Substitutions in a minibinder against excinuclease ABC subunit C

Target, from bacterial excinuclease ABC subunit C: MAHFVYLLSNKYGKQYVGHTEDINARLIEHNEGSVKATKNLRPWEVEWFCGFRNKSIAIRFEKYLKSGSGRSFRDRHLI

Starting binder, 84 residues: QDSPNIFIIGQADSPEDSKKLVELAKDLKDDENLSAEEILERFKNSGIKIIRLSVTESDDKEELKKIERALKKFPKEFKEYLKQ

Modelled complex:
Amino acid sequence: MAHFVYLLSNKYGKQYVGHTEDINARLIEHNEGSVKATKNLRPWEVEWFCGFRNKSIAIRFEKYLKSGSGRSFRDRHLI
Amino acid sequence: QDSPNIFIIGQADSPEDSKKLVELAKDLKDDENLSAEEILERFKNSGIKIIRLSVTESDDKEELKKIERALKKFPKEFKEYLKQ
Repeated sequence: MAHFVYLLSNKYGKQYVGHTEDINARLIEHNEGSVKATKNLRPWEVEWFCGFRNKSIAIRFEKYLKSGSGRSFRDRHLI
Repeated sequence: QDSPNIFIIGQADSPEDSKKLVELAKDLKDDENLSAEEILERFKNSGIKIIRLSVTESDDKEELKKIERALKKFPKEFKEYLKQ
């Protein structure tokens, strides 16, 4: 299981979706301010993740979660 | 490749659960040969709320549909899986 799609959340009610092969290292990057999209609303916590063996499926799932339909799903079920 | 596509969804309800999720992701990264049962047992022992999906690769389009459908259903099916 080498590919992860993850959701971060913070105390302000904001969410961020990404993919990585190493959630721990990636979370550190977010919280150190090394990621432009997330640096201004730190700190972040991992709310959930999905692990995949296949990278292409992980990337497609990430794209889905970032879409309008995926955002609705996140708000109701990944939860 | 004969290994099925297996993925697990863990959900954190607290900062403590979030730390457990990060540690669990590290364990899953380090062991590519864990069975679905072994993965579920690690989630269960951690006390994290879990949604399990097991997907056999057929093609990427069909597998994504299975993942989407299963994510909508998994809290109920996961509870039934654990009733044993």

All structures and outcomes described here come from a computational model and are unverified predictions, not measurements.

Round 1. Given I to V at position 8, the variant is expected to equal the parent (the best design so far) in binding the target. I8, in the binder's first strand, only grazes target F49, C50 and G51. V8 forms a main-chain hydrogen bond with G51, and binder F7 gains contact with target C50. Both side chains are β-branched and suit a strand, which may explain the tie. The parent is kept.

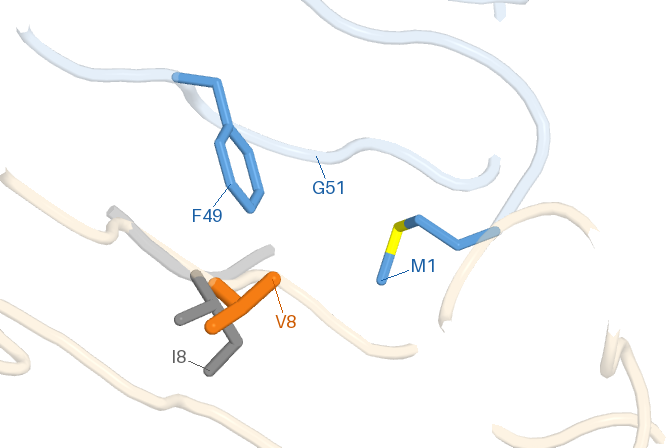
I to V at position 8 near target M1, F49 and G51, with the old side chain gray, the new one orange and target residues blue, as in all close-ups. These views use one predicted model apiece and draw its polar contacts as dashes; a bond that most other predictions lack is treated as absent in the text.

Round 2. Computational assessment of S to Y at position 18 places it below the parent. S18, in the first helix, hydrogen-bonds to the backbone of target V46, whereas the tyrosine variant cannot be placed reliably on the target. A large ring probably cannot fit where the short serine reaches the backbone. S18 stays.

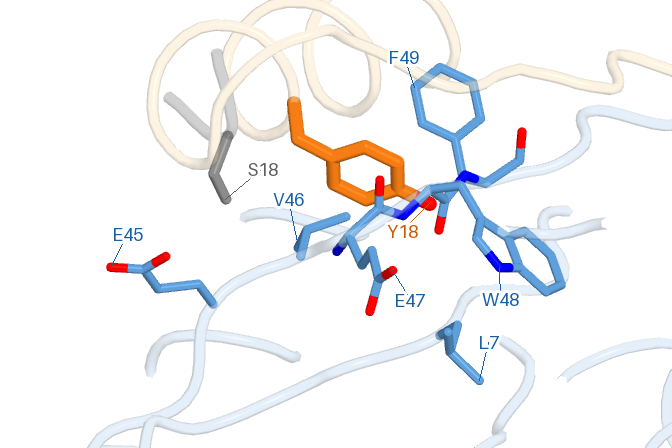
S to Y at position 18, with the variant laid onto the parent's pose, near target L7 and E45 to F49.

Round 3. K to E at position 61, compared with the parent, is predicted to enhance affinity for the target. K61, in the third helix, has no lasting contact, while E61 forms a salt bridge with target R60, plausibly replacing repulsion with attraction. The binder also shifts: its N5 and I6 engage target G51 to R53, while its I9, A12 and L28 lose contacts with target C50, E47 and F4, respectively. This variant becomes the parent.

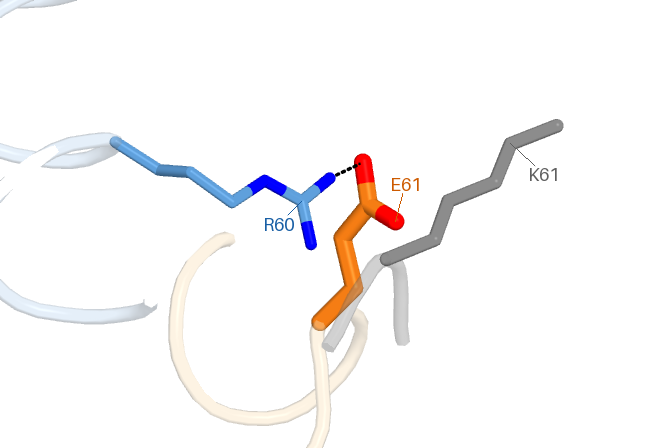
K to E at position 61, shown with target R60.

Round 4. After F to I at position 43, the modelled binder holds on to the target more loosely than the parent does. F43, in the second helix, brushes target F49, and I43 makes no persistent contact. Binder L21, L24 and L64 gain contacts, but binder E57, E68 and K79 lose theirs with target R53, Y64 and L78. These scattered changes suggest that the ring helps support the binder's own fold. F43 is retained.

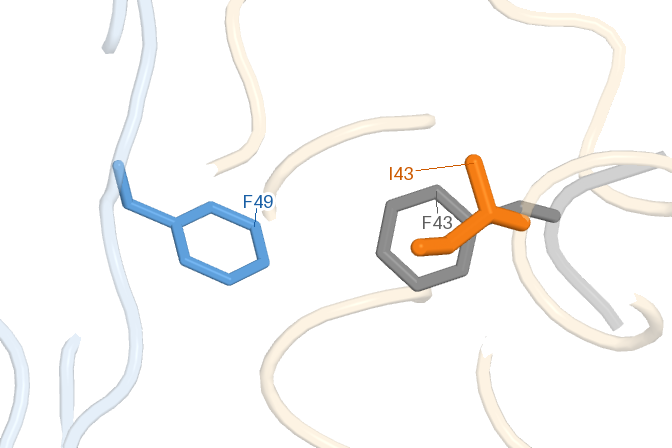
F to I at position 43, shown with target F49.

Round 5. Given I to E at position 6, Q to M at position 11 and E to L at position 68, the variant is expected to surpass the parent in binding the target. In the first strand, E6 gives up the main-chain bond of I6 to target G51 and lies loosely near target M1 and G51 to R53. Q11 only skims target E47, whereas M11 rests against target W48. In the third helix, L68 loses the glutamate's hydrogen bond to target Y64 but lies against both Y64 and F61. The pose shifts, with binder I8 now bonding to G51 and binder N5 losing its contacts. Nonpolar side chains should suit these aromatic surfaces, though no single substitution can be credited. All three are carried forward.

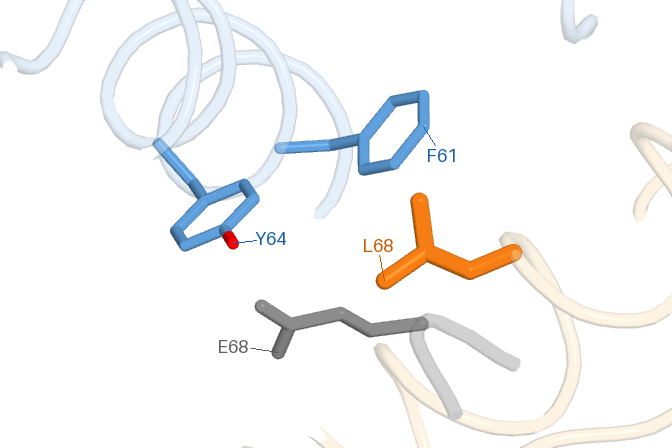
E to L at position 68, shown with target F61 and Y64.

Round 6. Computational assessment of A to I at position 12 places it far below the parent. A12, in the first strand, shares a main-chain hydrogen bond with target E47, and with I12 the model finds no dependable binding arrangement. There may be too little room for a larger side chain where the strands pair. A12 stays.

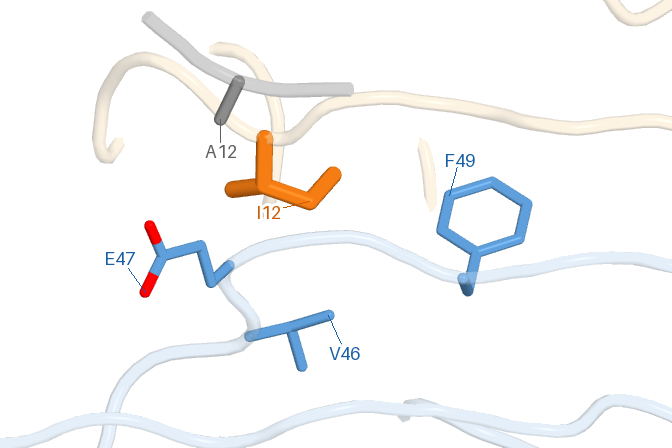
A to I at position 12, shown with target V46, E47 and F49.

Round 7. The combination of N to G at position 33, I to L at position 48, E to D at position 63 and K to R at position 79 is predicted to enhance affinity relative to the parent. Binder positions 33 (a loop) and 48 (the second strand) stay clear of the target, and D63 in the third helix touches target I57 as E63 does. In the fourth helix, K79 has no stable partner, but R79 forms a salt bridge with target E47 and meets target Q15 and L78. Binder L21, V22 and L28 add contacts, while binder E32 loses a hydrogen bond to target R53. Arginine's reach and broad charged group offer a plausible explanation, but its effect is not isolated. All four enter the parent.

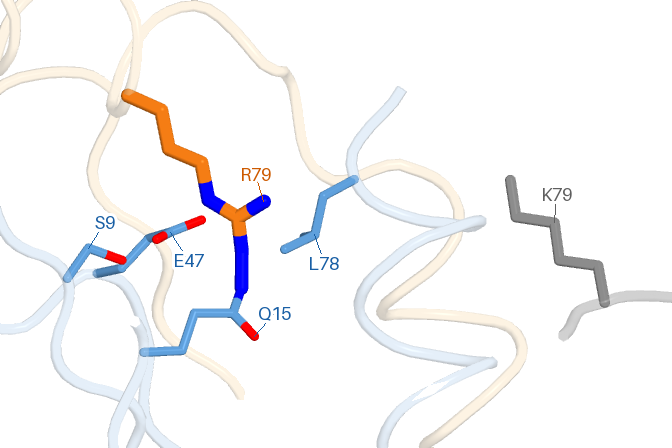
K to R at position 79, with the old binder laid onto the new pose, near target S9, Q15, E47 and L78.

Round 8. After E to R at position 6, the binder is predicted to hold on to the target far more loosely than the parent does. By now, binder E6 lies against target M1 and forms a salt bridge with target R53. The arginine variant has no well-defined placement, probably because it removes that bridge and brings like charges together. E6 is kept.

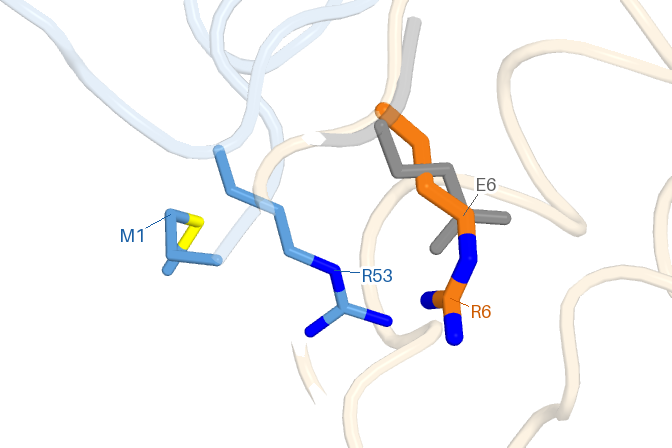
E to R at position 6, shown with target M1 and R53.

Round 9. Given A to Y at position 25, the variant is expected to fall far short of the parent in binding the target. A25, in the first helix, nestles among target F4, I23 and F49. The model cannot settle on a complex with Y25, suggesting that a hollow suited to a methyl group cannot take a ring. The parent is unchanged.

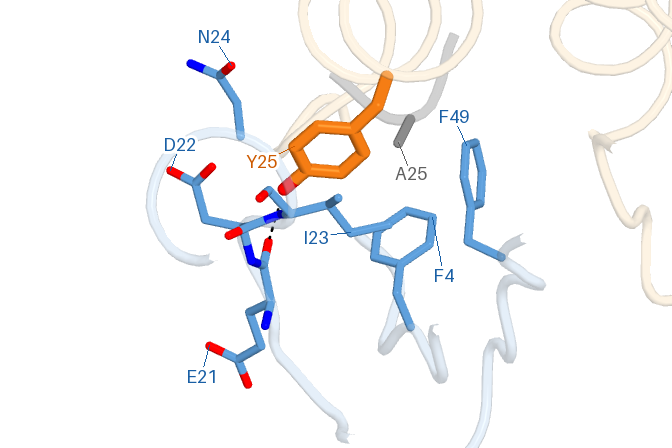
A to Y at position 25, shown with target F4, E21 to N24 and F49.

Round 10. Computational assessment of I to F at position 8, G to K at position 10, I to V at position 67 and L to V at position 82 places the variant far below the parent, with its position on the target uncertain. In the parent, I8 and G10 bond main chain to main chain with target G51 and F49. I67, in the third helix, contacts target C50, F52 and F61, and L82, in the fourth, contacts target S9 to K11. Added bulk may disrupt the strand pairing, and the valines may leave gaps, but these effects cannot be separated. None is adopted.

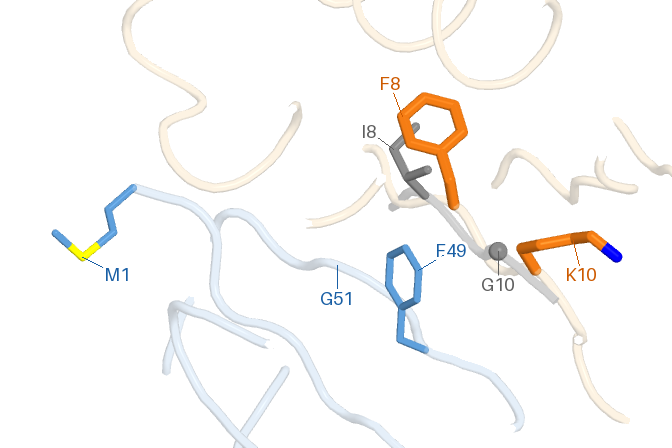
I to F at position 8 and G to K at position 10, shown with target M1, F49 and G51.

Round 11. Together, E to D at position 6, S to H at position 18, L to M at position 21 and P to W at position 75 are predicted to reduce affinity sharply relative to the parent. No reliable complex emerges. The set alters the binder's salt bridge to target R53, its hydrogen bond to target V46, and the first-helix leucine covering target V46, W48 and F49. Binder P75 sits in a loop without lasting contact. Histidine may crowd position 18, as tyrosine seems to, but any of the four could be responsible. The parent stands.

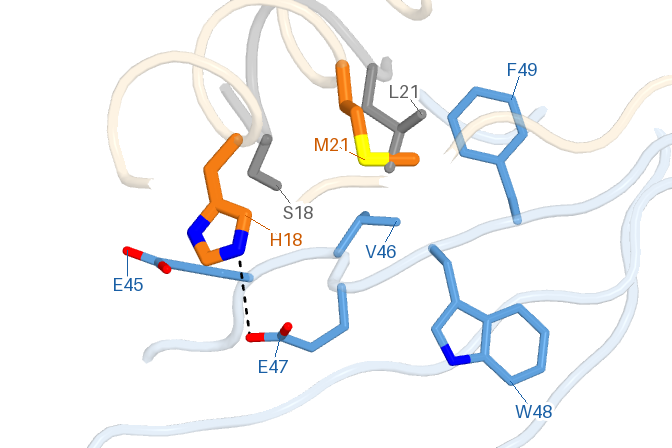
L to M at position 21 and S to H at position 18, shown with target E45 to F49.

Round 12. After E to D at position 6, I to V at position 8, L to D at position 24 and R to Y at position 79, the modelled binder holds on far more loosely than the parent does and has no trustworthy placement. D24 puts a charge in the first helix where leucine meets target F49, Y79 cannot form the salt bridge to target E47, and D6 has less reach toward target R53. V8, tolerated alone in the starting design, is a less likely cause. The set is discarded.

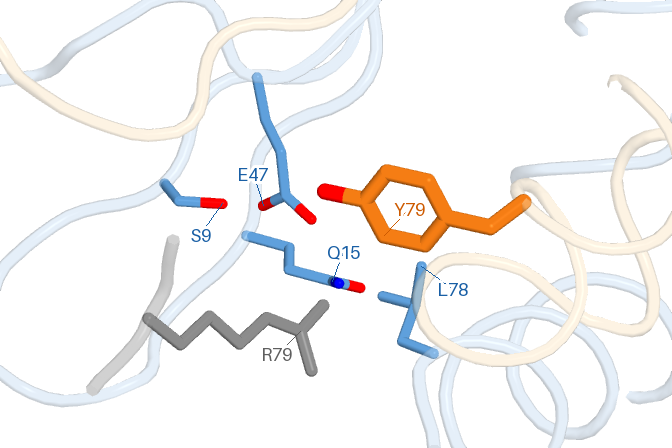
R to Y at position 79, with the variant laid onto the parent's pose, near target S9, Q15, E47 and L78.

Round 13. Given L to I at position 21, the variant is expected to fall well short of the parent in binding the target. Binder L21 fits against target V46, W48 and F49, but its isomer yields no convincing complex. Shape apparently matters here as well as hydrophobicity, since isoleucine branches closer to the backbone and is less favorable in a helix. L21 stays.

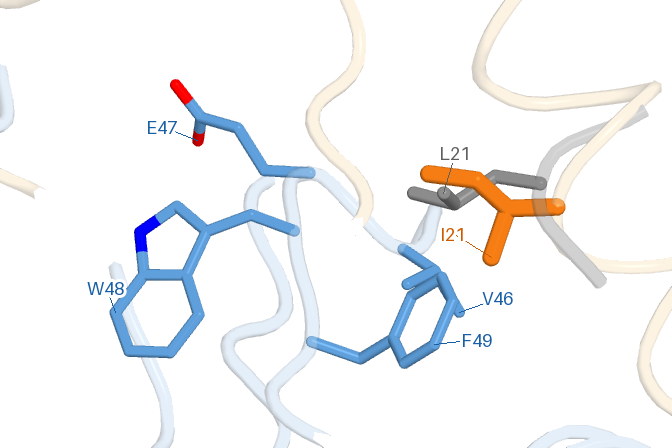
L to I at position 21, shown with target V46 to F49.

Round 14. Computational assessment of A to Q at position 12 places it far below the parent. Q12 keeps the main-chain bond to target E47 and adds contact with that residue. Binder S18, D60 and L71 gain contacts, while binder K76, F78 and L82 lose theirs with target L78, E47 and N10. The contacts do not clearly explain so large a drop, although round 6 also suggests that this position needs a small residue. A12 is retained.

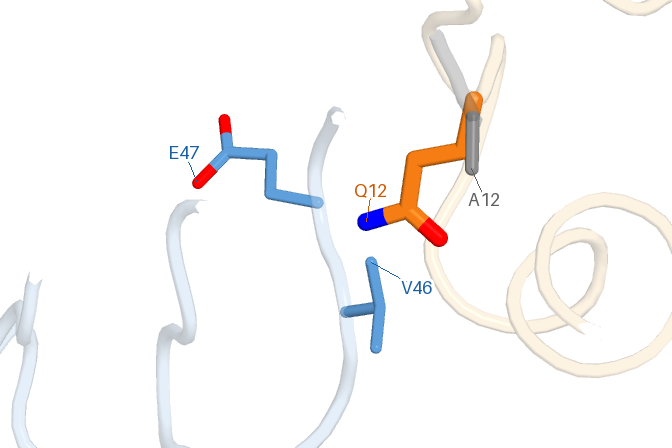
A to Q at position 12, shown with target V46 and E47.

Round 15. The combination of I to M at position 8, V to T at position 22 and L to Q at position 82 is predicted to reduce affinity greatly relative to the parent, and the binding arrangement is unresolved. M8 removes a β-branched residue from the strand paired with target G51. T22 adds polarity where the first helix meets target N24 and V46, as Q82 does beside target S9 to K11. Their separate effects are unknown, and none is kept.

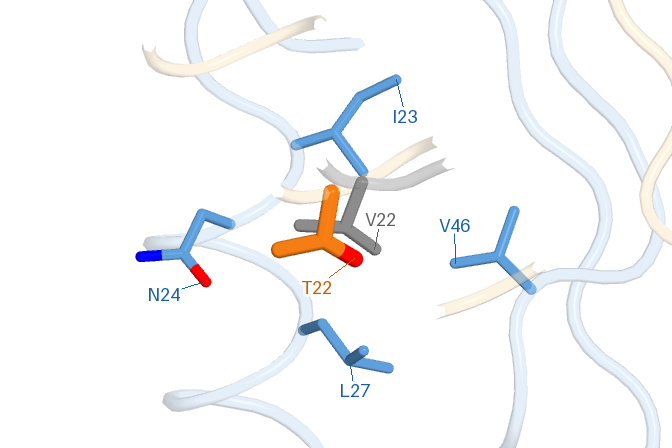
V to T at position 22, shown with target I23, N24, L27 and V46.

Round 16. After S to K at position 46, the binder is predicted to hold on to the target more tightly than the parent does. Neither side chain at this loop position makes lasting contact with the target, and the only addition is binder V22 meeting target I23. The contacts leave the gain largely unexplained. K46 is carried forward.

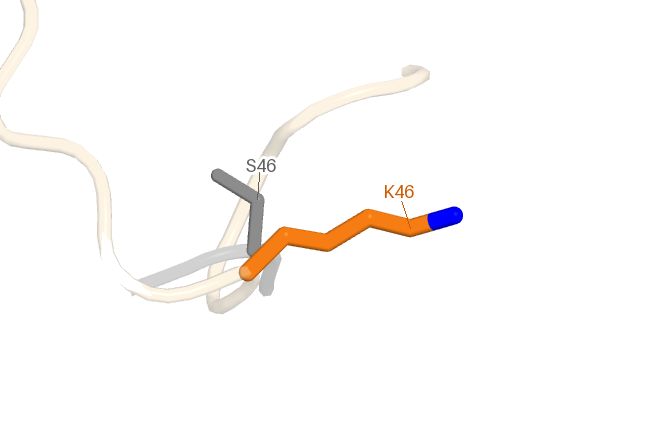
S to K at position 46, with no target residue close enough to be drawn.

The round 16 variant, which accumulates the substitutions of rounds 3, 5, 7 and 16, is the best design overall. Its interface is modelled with confidence, and it is predicted to bind far better than the starting binder.

Final binder: QDSPNEFIIGMADSPEDSKKLVELAKDLKDDEGLSAEEILERFKNKGLKIIRLSVTESDDEEDLKKILRALKKFPKEFREYLKQ

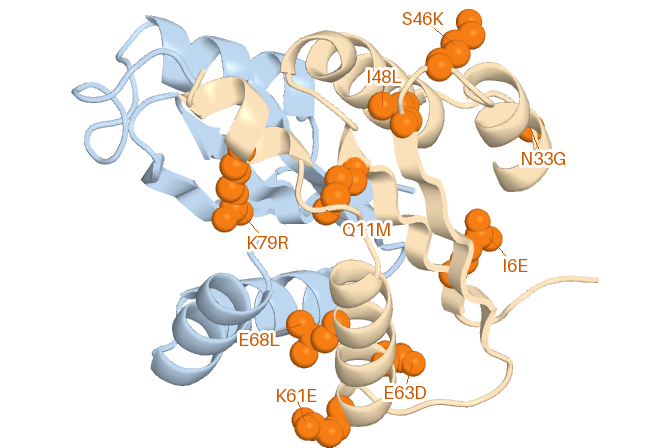
The whole final complex, with the target pale blue, the binder pale orange and side chains that differ from the start as orange spheres.

The predictions favor a binder that pairs a strand with target E47 to G51, here through the main chain of I8, G10 and A12, with a small residue at position 12. In the first helix, they favor serine at 18 to bond with target V46, leucine at 21 against target V46, W48 and F49, and alanine at 25 among target F4, I23 and F49. Nonpolar binder residues cover the target's aromatics: M11 and L71 on W48, L24 and L28 on F49, and L64, I67 and L68 around F61.

The favored charges complement the target's, with glutamate at binder position 61 for R60, glutamate at 6 for R53 and arginine at 79 for E47, although the last two are introduced only alongside other substitutions. The predictions argue against bulk at binder positions 12, 18 and 25, isoleucine at 21 or 43, and a positive charge facing target R53 or R60.